Side-chain choices in a minibinder for the spore protease YyaC

A protein surface made largely of loops poses a chemical problem: its exposed polar groups are already well served by water, and a binder must repay the cost of displacing that water. Here the surface belongs to the spore protease YyaC from Saccharibacillus, and the binder has 85 residues. Nothing described was made or assayed; structures and outcomes alike are computed.

The target sequence, possibly one domain of the protein: MSISESVWARTDGGRREDRFAGIGPLFAELADRHRPEELLFLCIGTDRSSGDAFGPLVGTRLRAAGFPHVVGTLEEPCDATNLGTIAASLPPELTVVAVDACLGKPGSVGTFLALRGPLVPAASMKGSFAPVGAYSIAAVVNMNGPKPYQTLQTSSLRLVLDMADRAAAAAEAAFGLGPGDVVRRSEDVHERS

The starting binder: SSAAYAYLTQSMYGFLPPPSHVKKMVKEFSTEDLKLAIEELKESIEELKEMLKEADEEDAELIKFMIKFAKEYLEIVKKELEKRQ

This is the structural model for those sequences.
Amino acid sequence: MSISESVWARTDGGRREDRFAGIGPLFAELADRHRPEELLFLCIGTDRSSGDAFGPLVGTRLRAAGFPHVVGTLEEPCDATNLGTIAASLPPELTVVAVDACLGKPGSVGTFLALRGPLVPAASMKGSFAPVGAYSIAAVVNMNGPKPYQTLQTSSLRLVLDMADRAAAAAEAAFGLGPGDVVRRSEDVHERS
Amino acid sequence: SSAAYAYLTQSMYGFLPPPSHVKKMVKEFSTEDLKLAIEELKESIEELKEMLKEADEEDAELIKFMIKFAKEYLEIVKKELEKRQ
Repeated sequence: MSISESVWARTDGGRREDRFAGIGPLFAELADRHRPEELLFLCIGTDRSSGDAFGPLVGTRLRAAGFPHVVGTLEEPCDATNLGTIAASLPPELTVVAVDACLGKPGSVGTFLALRGPLVPAASMKGSFAPVGAYSIAAVVNMNGPKPYQTLQTSSLRLVLDMADRAAAAAEAAFGLGPGDVVRRSEDVHERS
Repeated sequence: SSAAYAYLTQSMYGFLPPPSHVKKMVKEFSTEDLKLAIEELKESIEELKEMLKEADEEDAELIKFMIKFAKEYLEIVKKELEKRQ
């Protein structure tokens, strides 16, 4: 098994957590400290690439689950073309949770990196570097290699869909939203009309 | 040995912690973890250099950026270890 699994096992030692053992503990902290309306999910990516679709897949599902501040969906992506403008305009009172895909070591493919702190998103590398997020979630969708753009594009769509489901489900469970709220969502749509 | 270490060695297609944040993170590493991080960062830099040899212009720019971050992280970790000895 990978070194990242060993690293995660040691985070149970009760230290101050700039890092988390996984997305579960990260969402547990978020739910303990915030209501959904105090969070903004910044889901970075595009459906033009299977690996880079992780963010917008999460974003689409979180918006449907009732999270009020979600930026980056399949229909309205937050990608390299608009990330800088979007990040500069985020409401300063909201706690930003950055959500994106990454490449990593072979043993970490299919795992999440979860951090209390900002990251520099890959989408900003060609322009300016603006760290984003008070919290960060990265899905490792494929291995590093000499052709990172092609590698991202050839990521297993099945893996990416599974990881997006797991990330969204973790958020939904922590806040009591999502699939368990389908009846409430249906009633909202019915009453709104 | 930490989640922050995993970020220091991961791809540039996700999020990388800013060097200023890494300075804060390493203060919480054990001395043994600092030593492990140094060795793994050195290995990652060499792997990235090998990838760079095969990269086209656009991929090379990104890989060079990953190397820059990895080198900055390495210096931060080394400096923290020196303070403890």

Each trial edits the baseline, the best design so far, and is compared with it. Edits carry forward only when the variant becomes the baseline. Target residues are labelled as such, and all others are the binder's.

Q: Asp59, in helix 4, rests against target Lys147 and Pro148. Is the D59F variant predicted to strengthen or weaken binding?

A: Predicted to weaken it. The variant cannot be placed reliably on the target, so its contacts are unknown. A small acid may suit the neighbourhood of a lysine better than a bulky ring does.

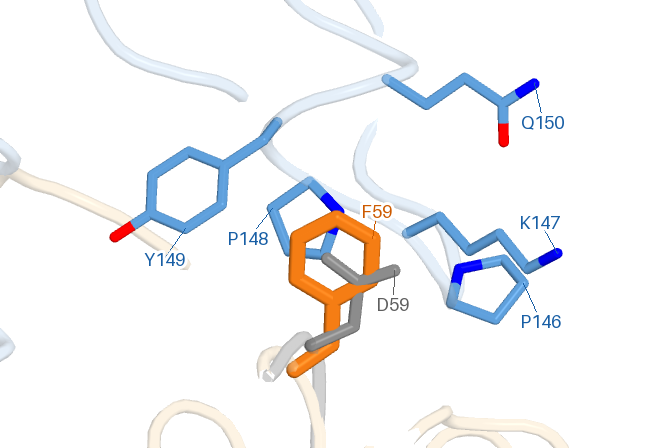
D59F, with the old side chain gray, the new one orange and target Pro146 through Gln150 blue. The close-ups each come from a single predicted structure, whose polar contacts are dashed; the description keeps to bonds found in a majority of the models.

Q: Met51, in helix 3, lies on target Asn144, Gly145 and Pro146, while Leu62, in helix 4, meets target Met125, Pro148 and Tyr149. Does M51F+L62M make the binder bind better?

A: Yes, predicted binding goes up, and this becomes the baseline. Phe51 covers the same loop, Met62 keeps only target Met125, and Gln10 and Ser44 gain hydrogen bonds to target Lys105. A flat ring plausibly fits the glycine and proline surface well, though neither edit is tested alone.

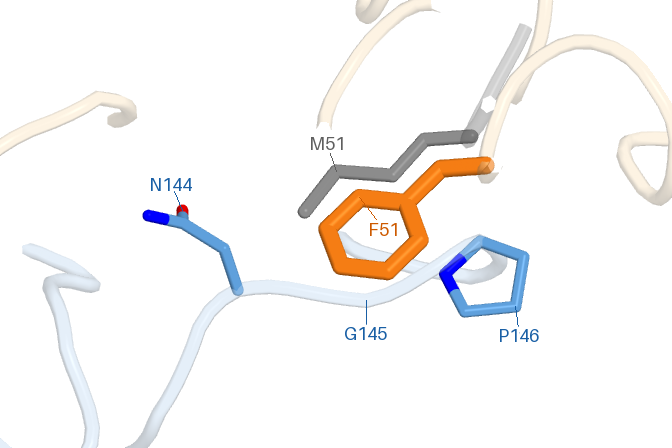
M51F beside target Asn144, Gly145 and Pro146.

Q: Leu16, in the binder's loop, shares a backbone hydrogen bond with target Val120 and touches target Met125. Met66 grazes target Asn144. How would you characterise the effect of L16R+M66R?

A: Unfavourable: predicted binding suffers. Arg16 keeps the backbone bond but leaves the methionine, and Arg66 hydrogen-bonds to target Asn144. Gln10 and Met12 lose backbone bonds to the target, which may outweigh that gain.

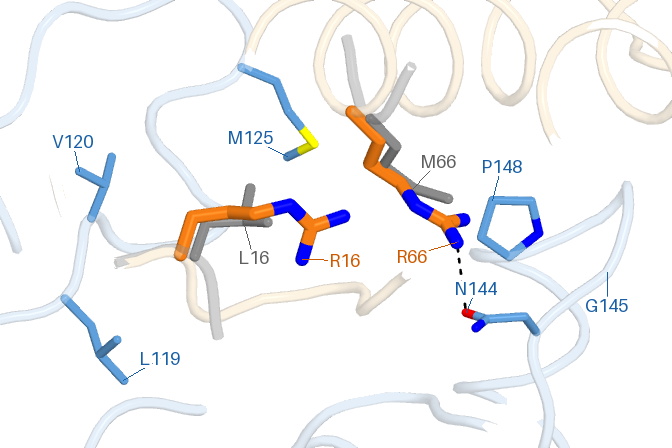
L16R+M66R near target Val120, Met125 and Asn144.

Q: Phe29, in a loop, has no lasting target contact, and Phe51 covers target Asn144 through Pro146. Is F29L+F51L a better, worse or equivalent binder?

A: A far worse binder, by prediction. Leu29 stays off the target, Leu51 loses target Asn144, and Met12 loses its backbone bond to target Leu103. Leucine may cover the target loop less well, or Phe29 may support the binder's own fold.

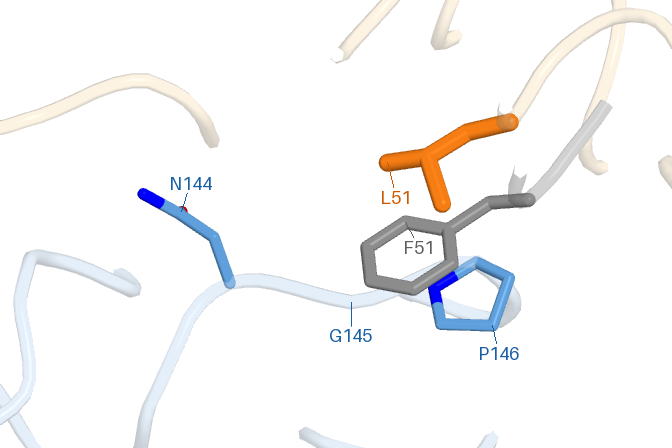
F51L beside target Asn144, Gly145 and Pro146.

Q: Pro18 nestles against target Pro118, Val120 and Pro131. His21, in helix 2, bonds to the backbone of target Arg116 and touches target Gly117 and Pro118. Glu54 meets target Pro146. Is P18D+H21W+E54L predicted to strengthen or weaken binding?

A: Predicted to weaken it. Trp21 and Leu54 retain their predecessors' contacts, but Asp18 keeps only target Pro131. Replacing a rigid proline with a charge on a nonpolar patch is a likely cost.

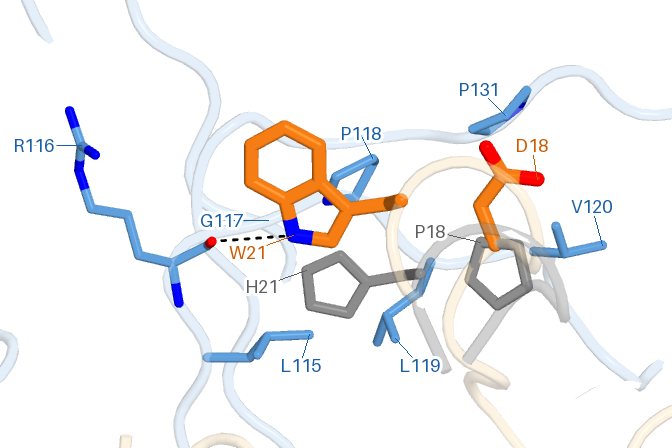
P18D+H21W near target Arg116, Pro118, Val120 and Pro131.

Q: Ala3 brushes target Phe20, and Ser11 skims target Cys102 through Gly104 and Leu113. Tyr13 pairs its backbone with target Leu103 and leans on that residue and target Ala122. Does A3F+S11M+Y13L improve binding?

A: No, it is predicted to bind worse. Phe3 reaches target Trp8, Leu113 and Leu115, the Met11 backbone bonds to target Asn144, and Leu13 trades target Ala122 for target Met125. The binder shifts, however, and Gln10 and Met12 lose backbone bonds, suggesting a poorly seated loop.

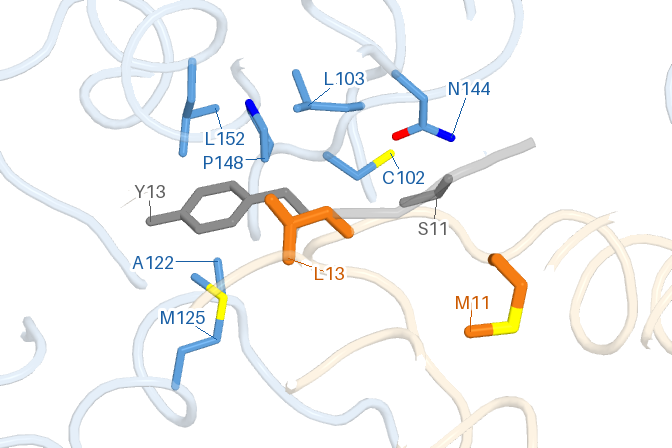
S11M+Y13L near target Leu103, Ala122, Met125 and Asn144.

Q: In helix 1, Ser2 has no regular target partner and Tyr7 lies across target Leu113, Ala114 and Leu115. Met25, in helix 2, also meets target Leu115. What is the effect of S2Y+Y7Q+M25D?

A: Unfavourable: modelled binding suffers. Tyr2 touches target Arg19 and Gln7 bonds to the backbone of target Ala114, but Asp25 hardly reaches target Leu115. An acid beside that leucine may be costly, although this trial cannot separate the edits.

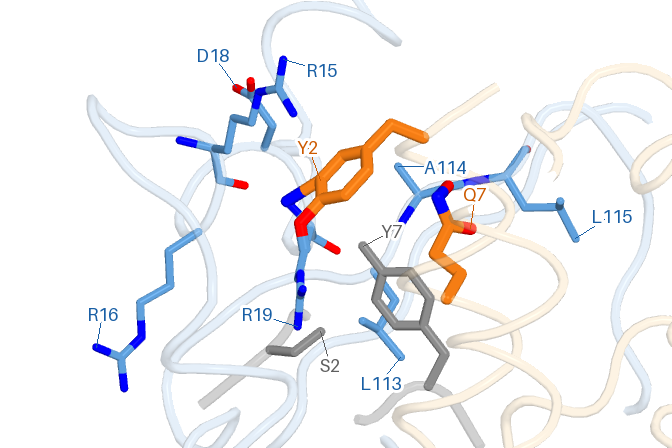
S2Y+Y7Q near target Arg19, Leu113, Ala114 and Leu115.

Q: Ala3 just reaches target Phe20, and Phe51 sits on target Asn144 through Pro146. Is A3M+F51H better, worse or equivalent?

A: A worse binder, as computed. Met3 only skims target Ala21, Phe112 and Leu113. His51 keeps phenylalanine's partners, while Gln10 and Met12 lose backbone bonds. A smaller, more polar ring may suit this patch less well, though Met3 could also contribute.

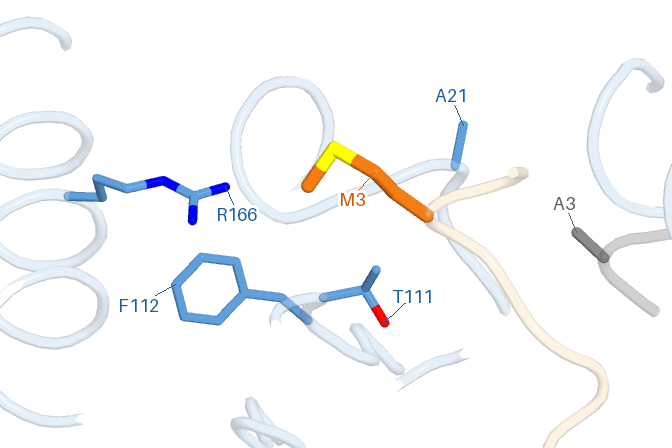
A3M near target Ala21 and Phe112, with the old binder laid onto the new pose.

Q: Ala3, near the start of helix 1, makes glancing contact with target Phe20. Is A3I predicted to strengthen or weaken binding?

A: Neither; predicted binding stays about the same, and the baseline stands. Ile3 merely grazes target Ala114, and contacts elsewhere are both gained and lost. This position probably lies too near the rim for the extra bulk to matter.

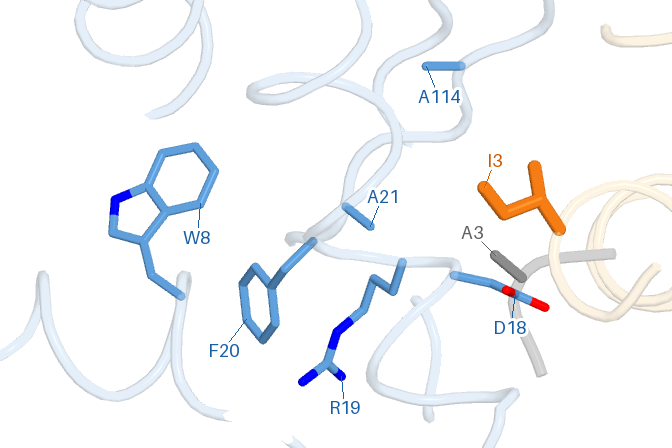
A3I near target Phe20 and Ala114.

Q: Tyr13 contacts target Leu103 and Ala122, Leu16 contacts target Val120 and Met125, and Val26, in helix 2, has no stable target contact. Does Y13F+L16M+V26K make binding better?

A: No, predicted binding falls. Both loop positions keep their backbone bonds, but Phe13 trades target Ala122 for target Pro148, and Met16 loses target Met125. Lys26 stays off the interface. The cost could lie in loop packing or within the binder itself.

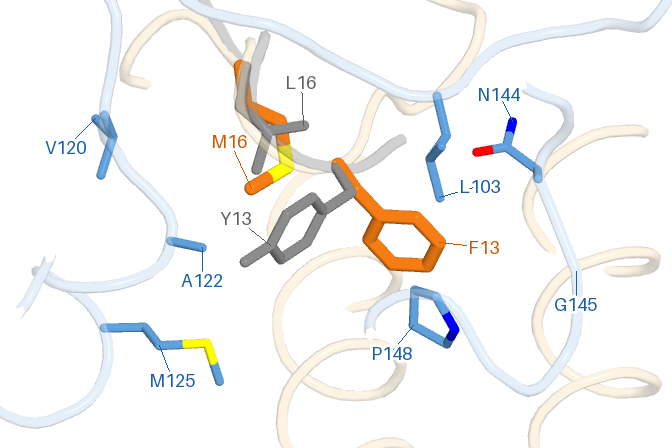
Y13F+L16M near target Leu103, Val120, Ala122, Met125 and Pro148.

Q: Ala3 brushes target Phe20. Met12 and Tyr13 both pair with the backbone of target Leu103, and also touch target Asn144 and Ala122 respectively. How would you characterise A3S+M12K+Y13D?

A: Unfavourable: binding is expected to suffer. The binder moves, the new residues make only faint contact, and those backbone bonds disappear. Charged side chains probably resist leaving water to lie beside the target's leucine.

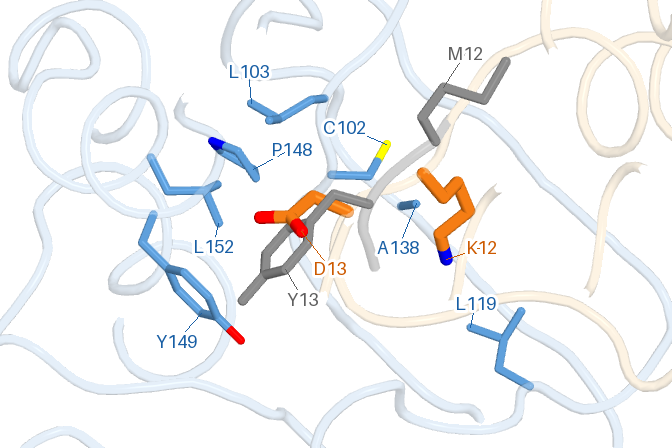
M12K+Y13D near target Cys102 and Leu103.

Q: Gly14, in the binder's loop, lightly touches target Asp100 through Cys102, Val120 and Ala122. Is G14I a better, worse or equivalent binder?

A: A worse binder, by prediction. Ile14 presses against target Cys102, Leu103 and Met125, but Met12 and Tyr13 lose their backbone bonds to target Leu103. Glycine likely allows a close approach or a backbone shape that branched isoleucine prevents.

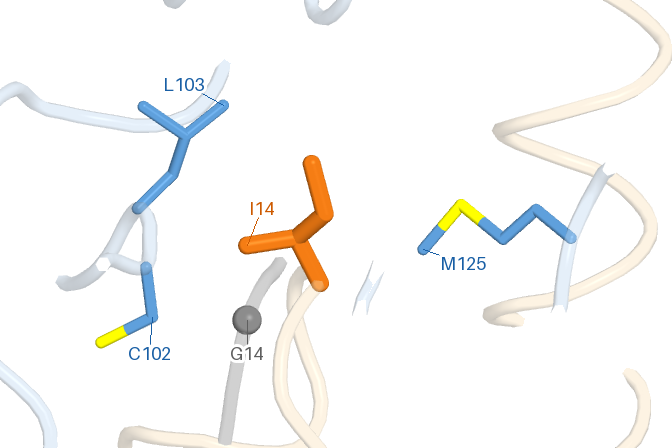
G14I near target Cys102, Leu103 and Met125, with the old binder laid onto the new pose.

Q: Tyr7 lies along the target strand from Leu113 to Leu115. Is Y7Q alone predicted to strengthen or weaken binding?

A: Predicted to strengthen it, and Y7Q joins M51F+L62M in the baseline. Gln7 touches target Phe20 and hydrogen-bonds to the backbone of target Phe20 and Ala114. Satisfying these polar groups plausibly helps. The earlier setback with S2Y+Y7Q+M25D therefore seems to stem from the accompanying edits or the combination.

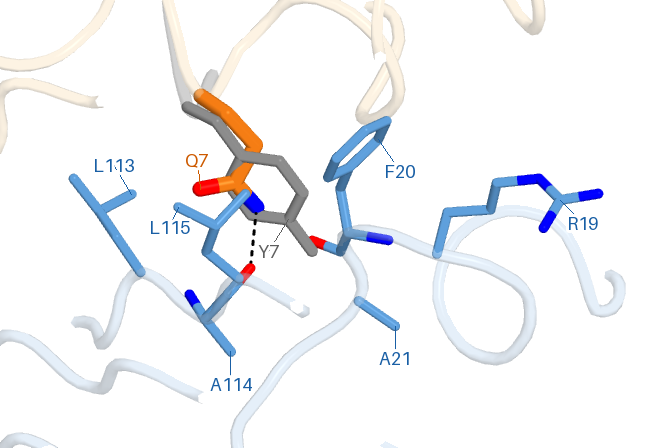
Y7Q near target Phe20, Leu113, Ala114 and Leu115.

Q: Tyr13 now sits among target Leu103, Ala122, Pro148 and Leu152, with a backbone bond to the first. Does Y13L improve binding?

A: No, it is predicted to bind worse. Leu13 touches only target Leu103 and Ala122, the backbone bond is lost, and the binder shifts. This single edit suggests that tyrosine's reach helps to seat the loop.

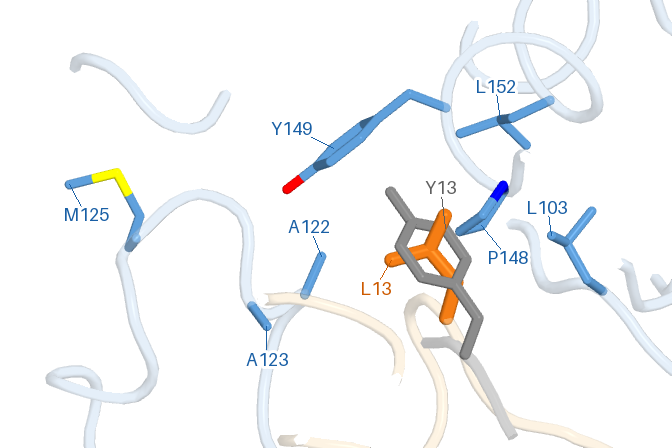
Y13L among target Leu103, Ala122, Pro148 and Leu152.

Q: Gln7 bonds to target Phe20 and Ala114. In helix 4, Met62 now meets target Met125, Pro148 and Tyr149, and Met66 has no persistent target contact. What is the effect of Q7Y+M62L+M66S?

A: Favourable: predicted binding improves, and this becomes the baseline. Tyr7 now makes the hydrogen bonds that glutamine made while lying against target Arg19, Leu113 and Ala114. Leu62 keeps methionine's partners, Ser66 stays clear of the target, and Asp59 gains a bond to the backbone of target Tyr149. Since glutamine previously outranked tyrosine, the preference at position 7 may depend on helix 4, but no single edit can take the credit.

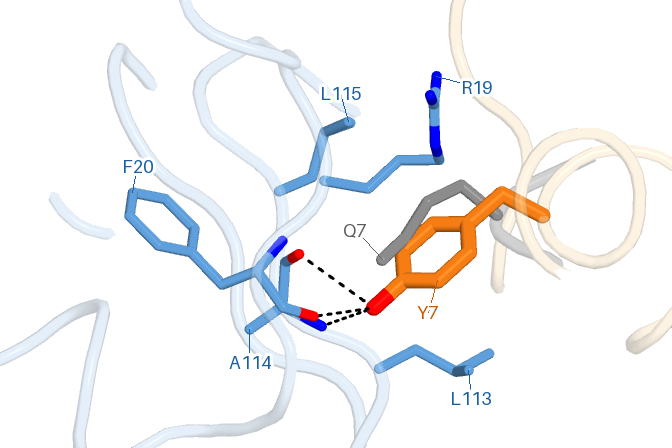
Q7Y near target Arg19, Phe20, Leu113 and Ala114.

Q: Ser11 and Tyr13 bond to the backbone of target Leu103. Tyr13 also bonds to target Gly145 and rests on target Leu103 and Pro148, while Ile63 grazes target Pro146. Is S11L+Y13S+I63M better, worse or equivalent?

A: A far worse binder, as modelled. Met63 settles on target Pro146 and Pro148, but Leu11 disengages and Ser13 keeps only faint contacts. The binder shifts, and Tyr7 and Gln10 lose their bonds to the target backbone. The loop edits probably remove support on which neighbouring contacts depend.

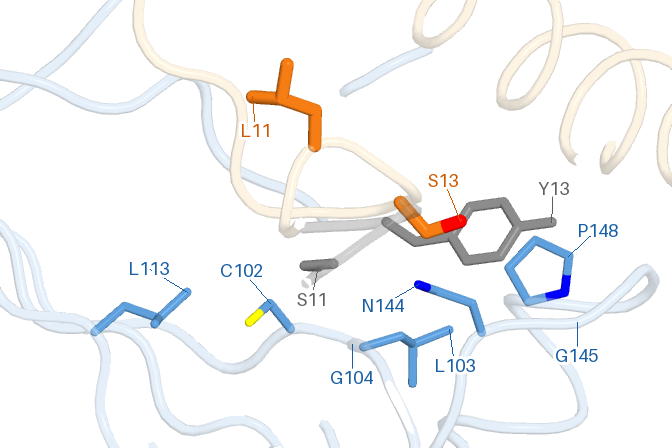
S11L+Y13S near target Leu103, Asn144, Gly145 and Pro148.

The best design overall comes from the Q7Y+M62L+M66S trial. Positions 7 and 62 are back to their starting residues, so it differs from the start only by M51F+M66S. It is predicted to bind far better than the start, with a confidently modelled interface.

Its sequence: SSAAYAYLTQSMYGFLPPPSHVKKMVKEFSTEDLKLAIEELKESIEELKEFLKEADEEDAELIKFSIKFAKEYLEIVKKELEKRQ

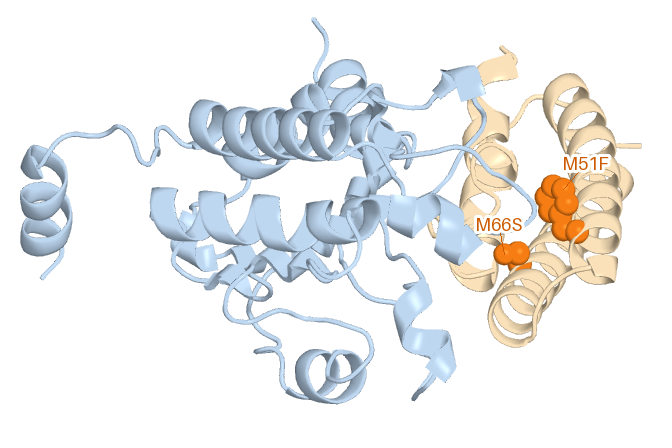
The final complex, with the target pale blue, the binder pale orange and side chains that differ from the start shown as orange spheres.

The predictions favour a binder whose loop, from Gln10 to Leu16, hydrogen-bonds to the backbone of target Leu103, Lys105 and Val120. Single edits support tyrosine at 13 and glycine at 14. Nonpolar residues surround these bonds: Phe15, never varied, sits among target Cys102, Leu113, Leu115, Leu119 and Ala138, and Pro18 covers target Pro118, Val120 and Pro131.

On the helices, the predictions favour phenylalanine at 51 over target Gly145 and Pro146, aspartate at 59 beside target Lys147, and a nonpolar side chain at 62 against target Met125. Position 7 does best when it bonds to the backbone of target Phe20 and Ala114, as either glutamine or tyrosine can. Serine at 66 belongs to the best design, though its contacts explain no benefit.

The predictions argue against bulk at 14 or 59 and a smaller side chain at 13. Less directly, because the edits come in groups, they discourage charges at 12, 13, 16, 18 and 25. Above all, they warn against adding contacts at the price of unseating the binder's loop.